# Fitting a Nanobody to a ThiS Family Protein

The target is a ThiS family protein from Syntrophorhabdus sp. PtaU1.Bin050, and the sequence shown may be one domain of it. Proteins of this family are typically small sulfur carriers with a ubiquitin-like fold. Every structure and outcome below is computed, not measured, and whether any design really binds is unknown.

Target sequence: MQIKIRPNIEVPEIPQAIELDEGACLRDALLVVTPQLVDAKTGKYRDDPDIWEVTLNGISIYALPKGLETRMKEGDAIGMELILISGG

The binder is a nanobody, a single antibody domain that usually meets its target through three loops, CDR1 to CDR3. Residues are numbered sequentially along each chain, not by an antibody scheme.

Starting nanobody: QVQLVESGGGLVQAGGSLRLSCAASGFTSDDRITYWYRQAPGKEREWVAAINSITGVTRYADSVKGRFTISRDNAKNTVYLQMNSLKPEDTAVYYCNVLELISSDKAQRYWGQGTQVTVSA

Structure prediction before any mutation:
């Protein structure tokens, strides 16, 4: 399934879209796009993800009922905000 | 051409201090975010601190809050990392990384070659 990636600023290391296997969760997507936000060994969101703020379909990951275990579906959009540029 | 030159690494005893420098040249935009990363042998590279060169906004990884301070001197095109109360687990190669904001929606990233920090017990 295709997942859209929508950063607030385009950088070479972040793709515009990714392909995930059926049944993948948000954690799986973030491990592909921004592995620094997710501990590869435990699959948990890191305590200091201060570089990028993440949303799923406009909803903050901290507001999702299942958090990083939220199941992905075709055409979902992961929003990413580089917070150090938002103050401008 | 863009260049990033780290300096200030070395050997220090636990509890000591070091100040790292990242001297930048060749950029066409002053609108930049500078990051410090570190990588210990056999481990993944990890983020340490960041500063926006224009706004002065800073962020720190939890593991270094209260011990490390990132700062800038825009006149010298240099970003500093003051590292206090150093621990053996701070031993790593420290990398400067710059995100140059080219336009309102595009950026380019550059890496330095790194400077070794070794903290002995």
């Amino acid at each position: 399934m295709q997942i859209k990636i929508r950063p607030n600023i385009e950088v070479p290391e972040i793709p515009q879209a990714i392909e995930l296997d059926e049944g993948a969760c948000l954690r799986d997507a973030l491990l592909v796009v921004t592995p620094q936000l997710v501990d590869a060994k435990t699959g948990k969101y890191r305590d200091d993800p201060d570089i990028w703020e993440v949303t799923l379909n406009g909803i903050s990951i901290y507001a999702l009922p299942k958090g990083l275990e939220t199941r992905m579906k075709e055409g979902d959009a992961i929003g990413m905000e580089l917070i150090l540029i938002s103050g401008g | 051409q863009v260049q990033l030159v780290e300096s200030g690494g070395g050997l220090v005893q636990a509890g000591g201090s070091l100040r790292l420098s990242c001297a930048a040249s060749g950029f066409t935009s002053d609108d930049r975010i500078t990051y410090w990363y570190r990588q210990a042998p056999g481990k993944e590279r990890e983020w340490v601190a960041a500063i926006n060169s224009i706004t002065g906004v800073t962020r720190y990884a939890d593991s270094v809050k209260g011990r490390f301070t990132i700062s800038r001197d825009n006149a010298k095109n240099t970003v500093y990392l003051q590292m206090n109360s150093l621990k053996p687990e701070d031993t790593a190669v420290y990398y400067c990384n710059v995100l140059e904001l080219i336009s309102s929606d595009k950026a380019q990233r550059y890496w330095g070659q790194g400077t070794q920090v070794t903290v002995s017990a």

The model does not settle on one way for this nanobody to sit on the target, so no contact can be assigned to its residues with confidence. Its CDR3 mixes nonpolar residues (L99, L101, A107) with charged ones (D105, K106, R109). Each trial applies one or more swaps to the incumbent, the best design so far, and a variant replaces the incumbent only if it is predicted to bind better.

## Trial 1: S104K, D105R and A107I

All three swaps fall in the binder's CDR3. Two bring in positive charge, one of them in place of an acid, and the third enlarges a small nonpolar side chain. What the old residues touch is unresolved.

Together, the swaps are predicted to make the nanobody bind the target worse, so the incumbent stays. The variant has no dependable placement either, and the contacts offer no explanation.

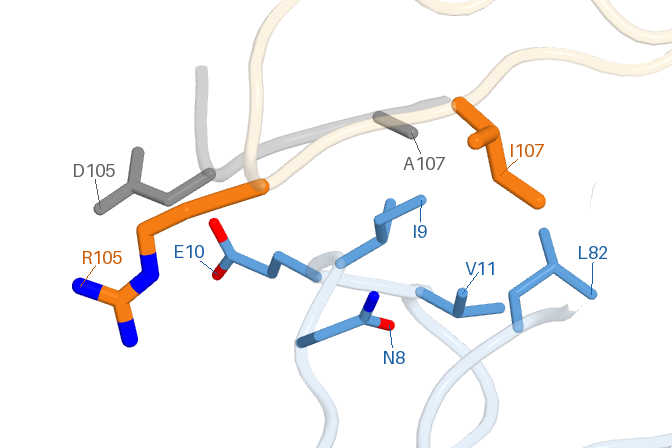
Close-up of A107I and D105R with target residues N8, I9, E10, V11 and L82; the old side chains are gray, the new ones orange and the target's residues blue. In every panel, a dashed line is a polar contact in that particular model; the description keeps to bonds found in a majority of the models.

## Trial 2: L99F

L99 sits early in the binder's CDR3. The swap keeps the side chain nonpolar but replaces a branched chain with a larger, flat ring. The partners of L99 are not yet known.

Of the two, the incumbent and the L99F variant, the predicted better binder is the incumbent, which is kept. F99 gains no reliable contact. The ring may simply be too large for the space, though no trusted structure shows this.

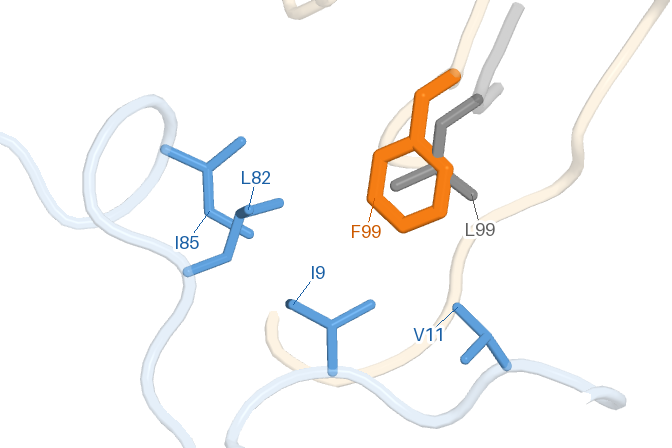
Close-up of L99F with target residues I9, V11, L82 and I85.

## Trial 3: D105N, A107I and R109G

Again all the swaps are in CDR3. D105N removes a negative charge at similar size, A107I adds bulk, and R109G removes a long, positively charged side chain altogether. None of the three old residues has an established partner.

With these swaps introduced, the complex is predicted to be weaker, and the incumbent remains. A107I has now been present in two losing sets, which is suggestive, but neither set isolates it.

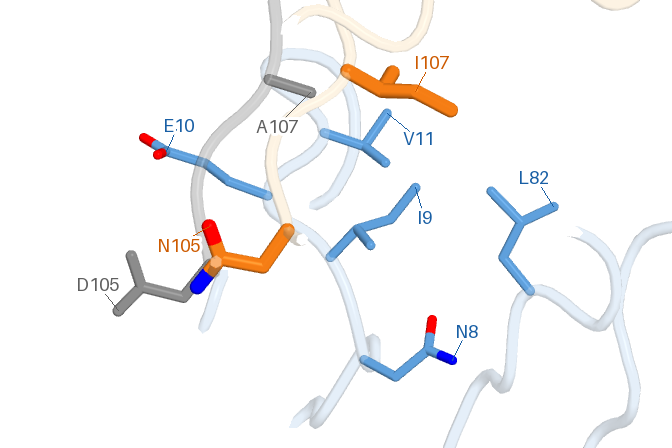
Close-up of A107I and D105N with target residues N8, I9, E10, V11 and L82.

## Trial 4: L101N

L101 lies two positions after L99 in the binder's CDR3. The swap exchanges a nonpolar side chain for a polar amide of similar size. The model gives no firm contact for the leucine.

For L101N, the predicted verdict is impairment, and the incumbent holds its place. N101 has no settled contact. A plausible reading is that this position prefers a nonpolar side chain.

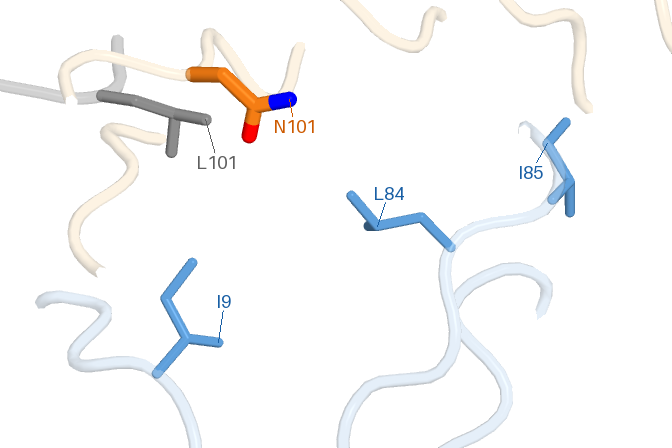
Close-up of L101N with target residues I9, L84 and I85.

## Trial 5: A50Y, R59M and L99I

Two swaps are in CDR2: A50Y puts a large aromatic ring where there was a methyl group, and R59M trades a positive charge for a flexible nonpolar chain. In CDR3, L99I only moves the branch point of the side chain. The old contacts are undetermined.

The combination is predicted to make the nanobody bind worse, so nothing is carried forward. With three swaps and no confident placement, the cause cannot be assigned.

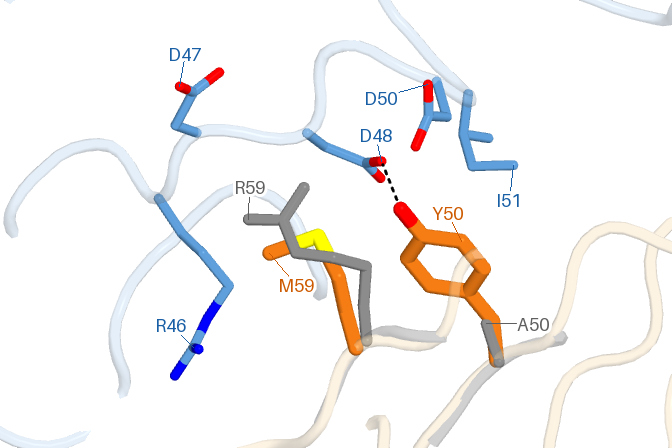
Close-up of R59M and A50Y, with the old binder laid onto the new pose and target residues R46, D47, D48, D50 and I51 drawn.

## Trial 6: A107Y

This trial changes A107 alone, replacing the small CDR3 residue with a large aromatic one that carries a hydroxyl group. What A107 touches remains unclear.

Between the incumbent and the A107Y variant, the incumbent is the predicted better binder and is retained. Y107 finds no dependable partner. Since nothing else changed, the likely inference is that a large side chain is unwelcome here.

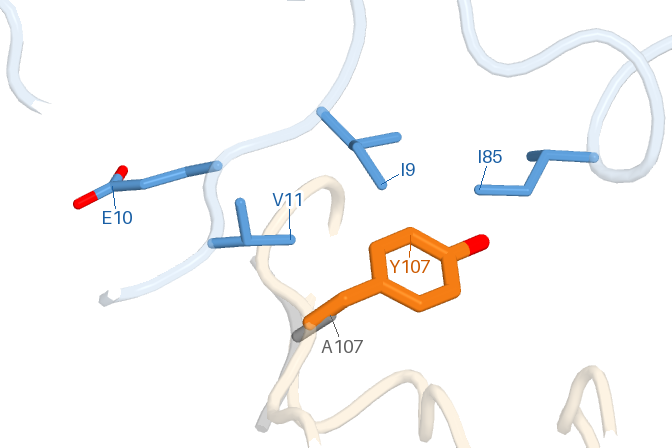
Close-up of A107Y with target residues I9, E10, V11 and I85.

## Trial 7: R59N, L99M and R109H

In CDR2, R59N replaces a long charged side chain with a short polar one. In CDR3, L99M substitutes a longer, unbranched nonpolar chain, and R109H exchanges arginine for a smaller aromatic ring that is only weakly basic. No old contact is known with confidence.

With the three swaps in place, the complex is expected to be weaker, and the incumbent stays. The contacts do not show which swap is at fault.

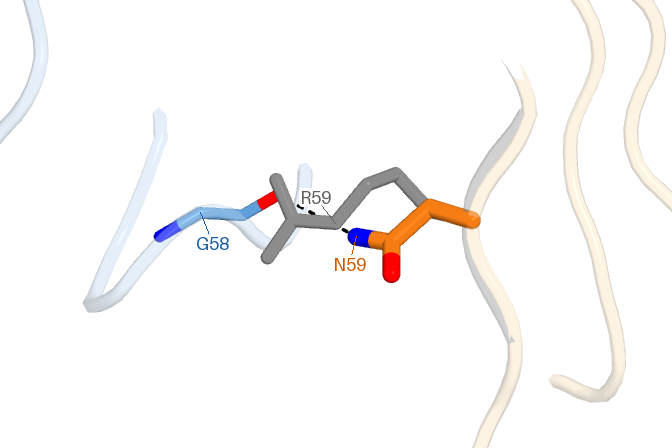
Close-up of R59N, with the old binder laid onto the new pose and target residue G58 drawn.

## Trial 8: V57N, D105T and A107G

V57N, in CDR2, turns a nonpolar side chain into a polar one. In CDR3, D105T replaces an acid with a small neutral residue, and A107G removes the side chain entirely. The old residues still have no assigned contacts.

The predicted verdict is improvement, and all three swaps enter the incumbent. A usable placement now appears: T105 and G107 each form a backbone-to-backbone hydrogen bond with the target's E10, while N57 only grazes L84. Glycine may give the backbone room to approach, but the trial does not separate the three effects.

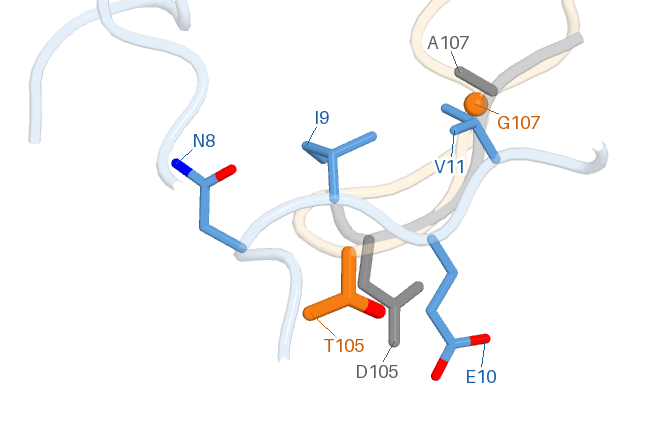
Close-up of A107G and D105T with target residues N8, I9, E10 and V11.

## Trial 9: G107I

The incumbent's G107 holds the target's E10 through a backbone hydrogen bond. The swap adds a bulky, branched nonpolar side chain at that point in CDR3.

G107I is predicted to make the nanobody bind the target much worse, and the incumbent is unchanged. The confident placement is lost, and I107 has no reliable contact. The added bulk probably interferes with the close backbone approach, in keeping with the poor showing of A107Y.

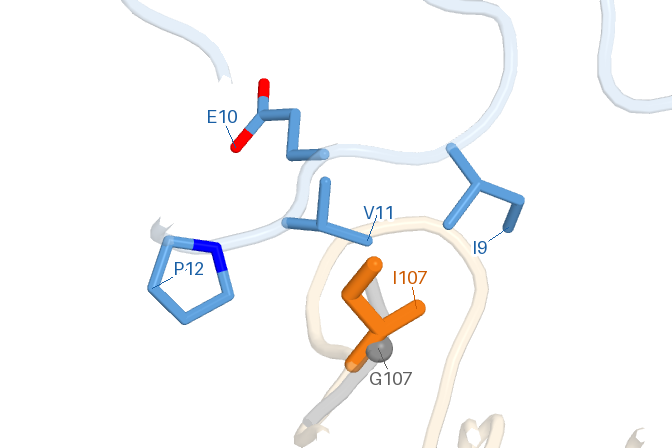
Close-up of G107I, with the variant laid onto the earlier design's pose and target residues I9, E10, V11 and P12 drawn.

## Trial 10: K106W

K106, between the two CDR3 residues that bond to E10, makes only marginal contact with the target's I9 and E10. The swap replaces its flexible positive charge with a large aromatic ring.

Of the incumbent and the K106W variant, neither is the predicted better binder, so K106 is kept. W106 lies against E10, and the binder's R59 gains packing and a salt bridge with D50, but W47 loses its packing on P49. These gains and losses may roughly cancel.

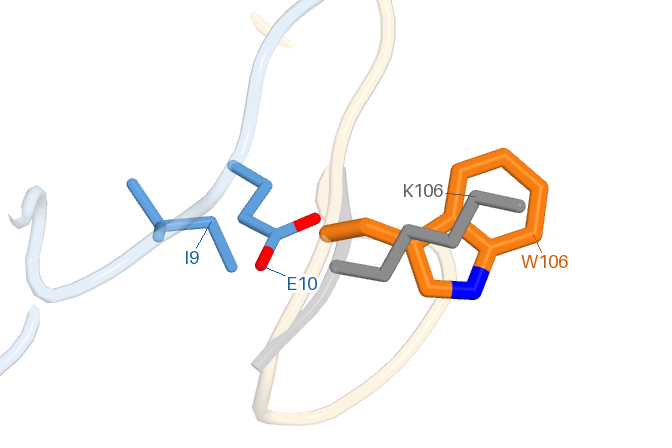
Close-up of K106W with target residues I9 and E10.

## Trial 11: R109F

Near the end of CDR3, R109 rests on the target's E13 and forms a salt bridge with it. The swap gives up that charge pairing for a nonpolar aromatic ring.

With R109F introduced, the complex is predicted to be tighter, and F109 joins the incumbent. The ring packs against V11, E13, I51 and L82. Contact with three nonpolar residues plausibly outweighs the lost salt bridge.

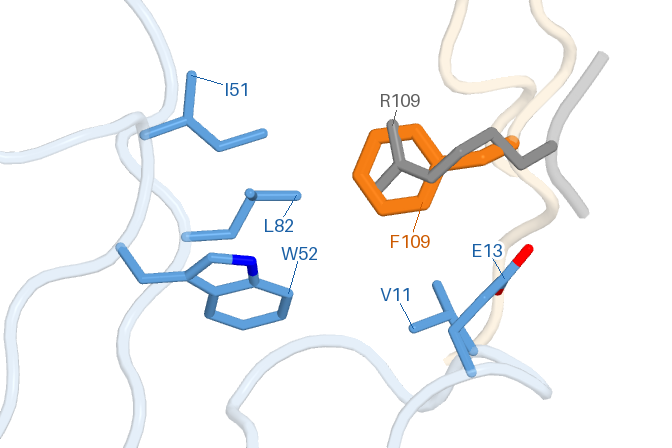
Close-up of R109F with target residues V11, E13, I51, W52 and L82.

## Trial 12: Y35F

Y35, in CDR1, packs against the target's I51. The swap removes only the tyrosine's hydroxyl group and leaves the ring.

The predicted verdict is improvement, and F35 is carried forward. The ring now contacts I51, L82 and I83, and the binder's W47 also reaches I83. A less polar ring likely suits this nonpolar patch better.

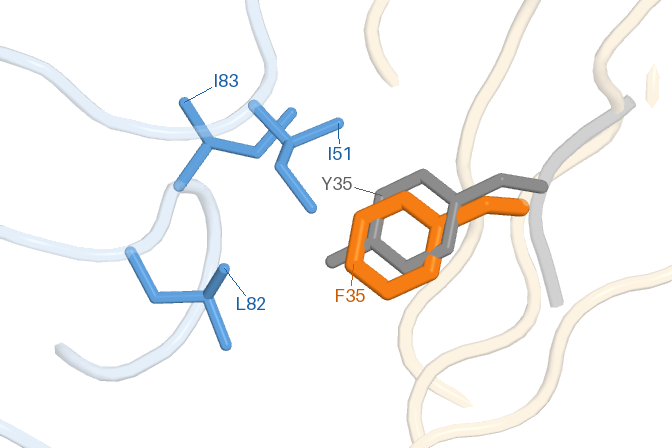
Close-up of Y35F with target residues I51, L82 and I83.

## Trial 13: F35G

F35 now covers the target's I51, L82 and I83. The swap removes the whole ring and leaves no side chain.

F35G is predicted to make the nanobody bind much worse, and F35 is retained. G35 has no lasting contact with the target. W47 gains packing on D50 but loses I83, and R59 loses its salt bridge with E53. The missing nonpolar surface is the likely main cost.

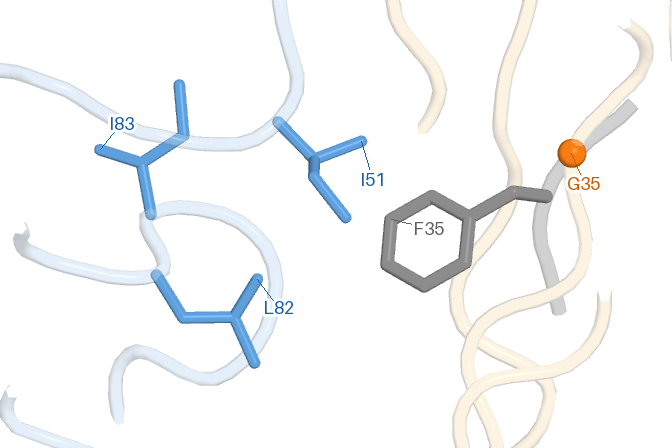
Close-up of F35G with target residues I51, L82 and I83.

## Trial 14: R32L, I54T and Q108F

R32 in CDR1 and I54 in CDR2 have no lasting contact with the target, while Q108 in CDR3 just reaches V11. The swaps replace a positive charge with a nonpolar chain, a nonpolar chain with a small polar one, and a polar amide with an aromatic ring.

Compared with this variant, the incumbent is the predicted better binder, so none of the swaps is kept. F108 does pack against P12, but F35 and W47 both lose I83. E46 also no longer sits close to the like-charged D48, which should not hurt. The trial cannot say which swap is responsible.

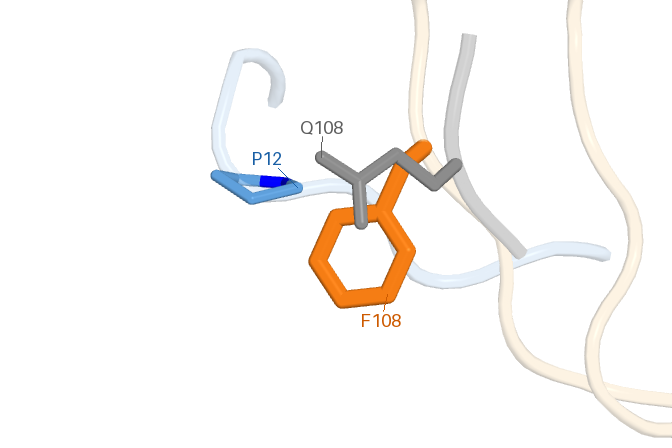
Close-up of Q108F with target residue P12.

## Trial 15: S53T, I54T and Q108F

I54T and Q108F return, this time with S53T, which adds a methyl group to a small polar CDR2 residue. S53 and I54 have no steady target contact, and Q108 again just reaches V11.

With these swaps introduced, the complex is predicted to be tighter, and all three join the incumbent. F108 packs against P12, while T53 and T54 remain without lasting contacts. Two swaps are shared with Trial 14, so the reversal comes from having S53T, lacking R32L, or both.

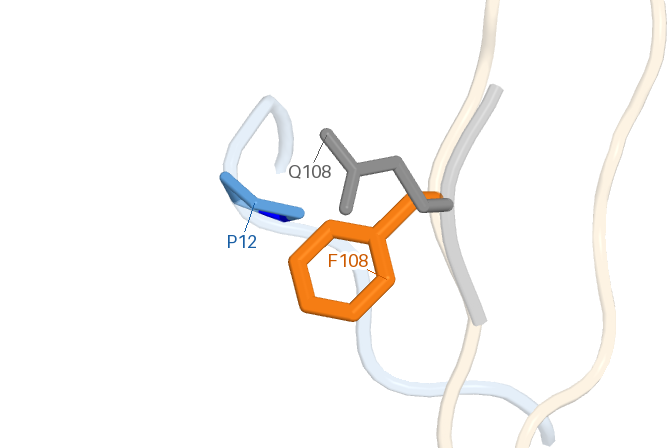
Close-up of Q108F with target residue P12.

## Trial 16: T58Y, S104G and T105A

T58 in CDR2 lightly touches the target's L84, S104 skims N8 and I9, and T105 forms its backbone hydrogen bond with E10. The swaps add a large ring, remove a side chain, and trim threonine to a methyl group.

The predicted verdict is severe impairment, and the incumbent stands. The confident placement disappears. Alanine could in principle still make the backbone bond, so the contacts do not identify the culprit.

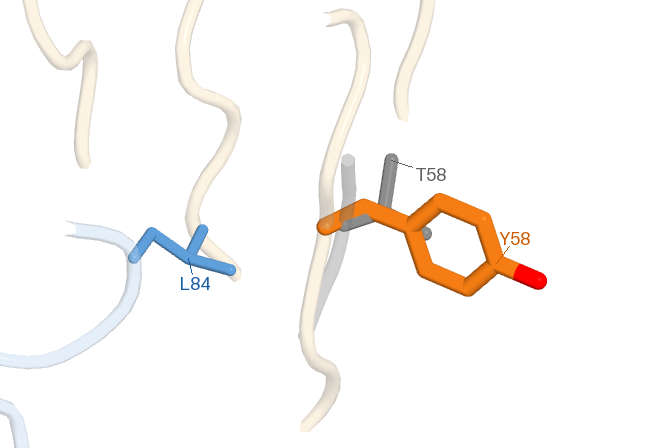
Close-up of T58Y, with the variant laid onto the earlier design's pose and target residue L84 drawn.

## Trial 17: L99R

L99 now has clear partners, packing against the target's I9 and L82. The swap puts a long, positively charged side chain in its place.

L99R is predicted to make the nanobody bind much worse, and L99 stays. R99 has no dependable contact. A charge is probably costly between two nonpolar partners.

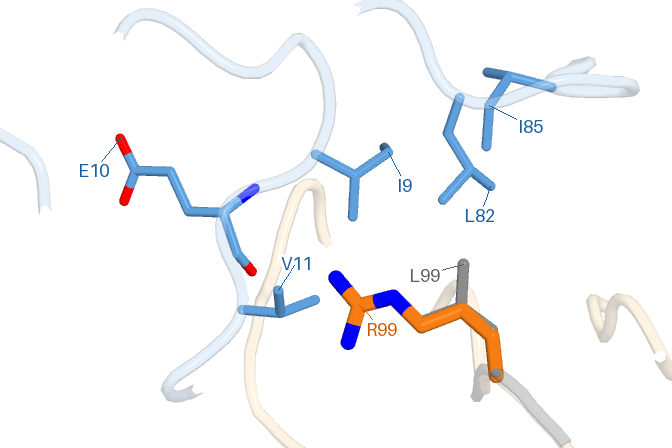
Close-up of L99R, with the variant laid onto the earlier design's pose and target residues I9, E10, V11, L82 and I85 drawn.

## The final design

The overall best is the variant from Trial 15. It carries V57N, D105T, A107G, R109F, Y35F, S53T, I54T and Q108F, and is predicted to bind far better than the starting nanobody, with a confident interface.

Final nanobody: QVQLVESGGGLVQAGGSLRLSCAASGFTSDDRITFWYRQAPGKEREWVAAINTTTGNTRYADSVKGRFTISRDNAKNTVYLQMNSLKPEDTAVYYCNVLELISSTKGFFYWGQGTQVTVSA

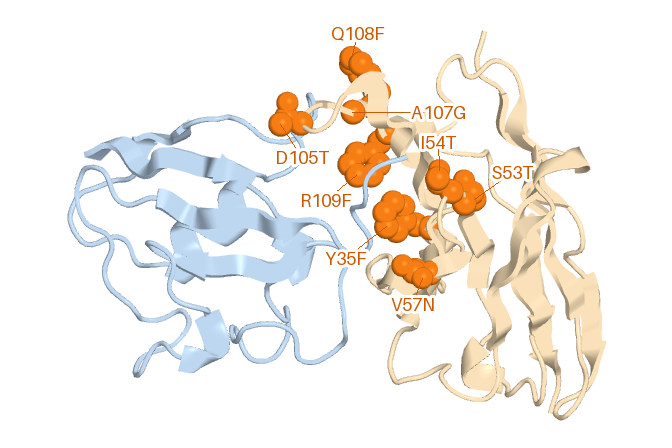
The whole final complex, with the target pale blue, the binder pale orange, and the side chains that differ from the start shown as orange spheres.

## What this target wants from a binder

The predictions favor a nonpolar core with a backbone anchor beside it. In the final model, the binder's I33, F35, W47, L99, L101 and F109 cover a target surface that includes I9, V11, I51 and the stretch from L82 to I85.

Position 35 favors a phenylalanine ring: tyrosine is predicted to be weaker, and glycine much weaker. Position 99 favors leucine. Phenylalanine and arginine each lose there alone, while isoleucine and methionine lose only in mixed sets, so their own effects are uncertain. Position 101 favors leucine over asparagine, in line with its packing on I9 and I85. At 109, phenylalanine is favored over arginine; glycine and histidine appear only in losing combinations.

Position 107 favors glycine, whose backbone bonds to the target's E10. Tyrosine and isoleucine each lose there when tested alone, so bulk is best avoided. T105 makes a similar backbone bond, but its side chain was never tested alone. At 106, lysine and tryptophan are predicted to be about equal. F108 packs on P12, but it appears in one losing set and one winning set, so its own value is open.

Charge helps at the rim, where it finds an opposite partner: the binder's E44 pairs with R46, and R59 with E53. N52 adds a side-chain hydrogen bond to the backbone of L84. Less comfortably, the binder's E46 and D62 sit near the target's D48, which is also acidic. Neither was changed in any trial, so neutral or basic replacements there are an idea to test, not a lesson.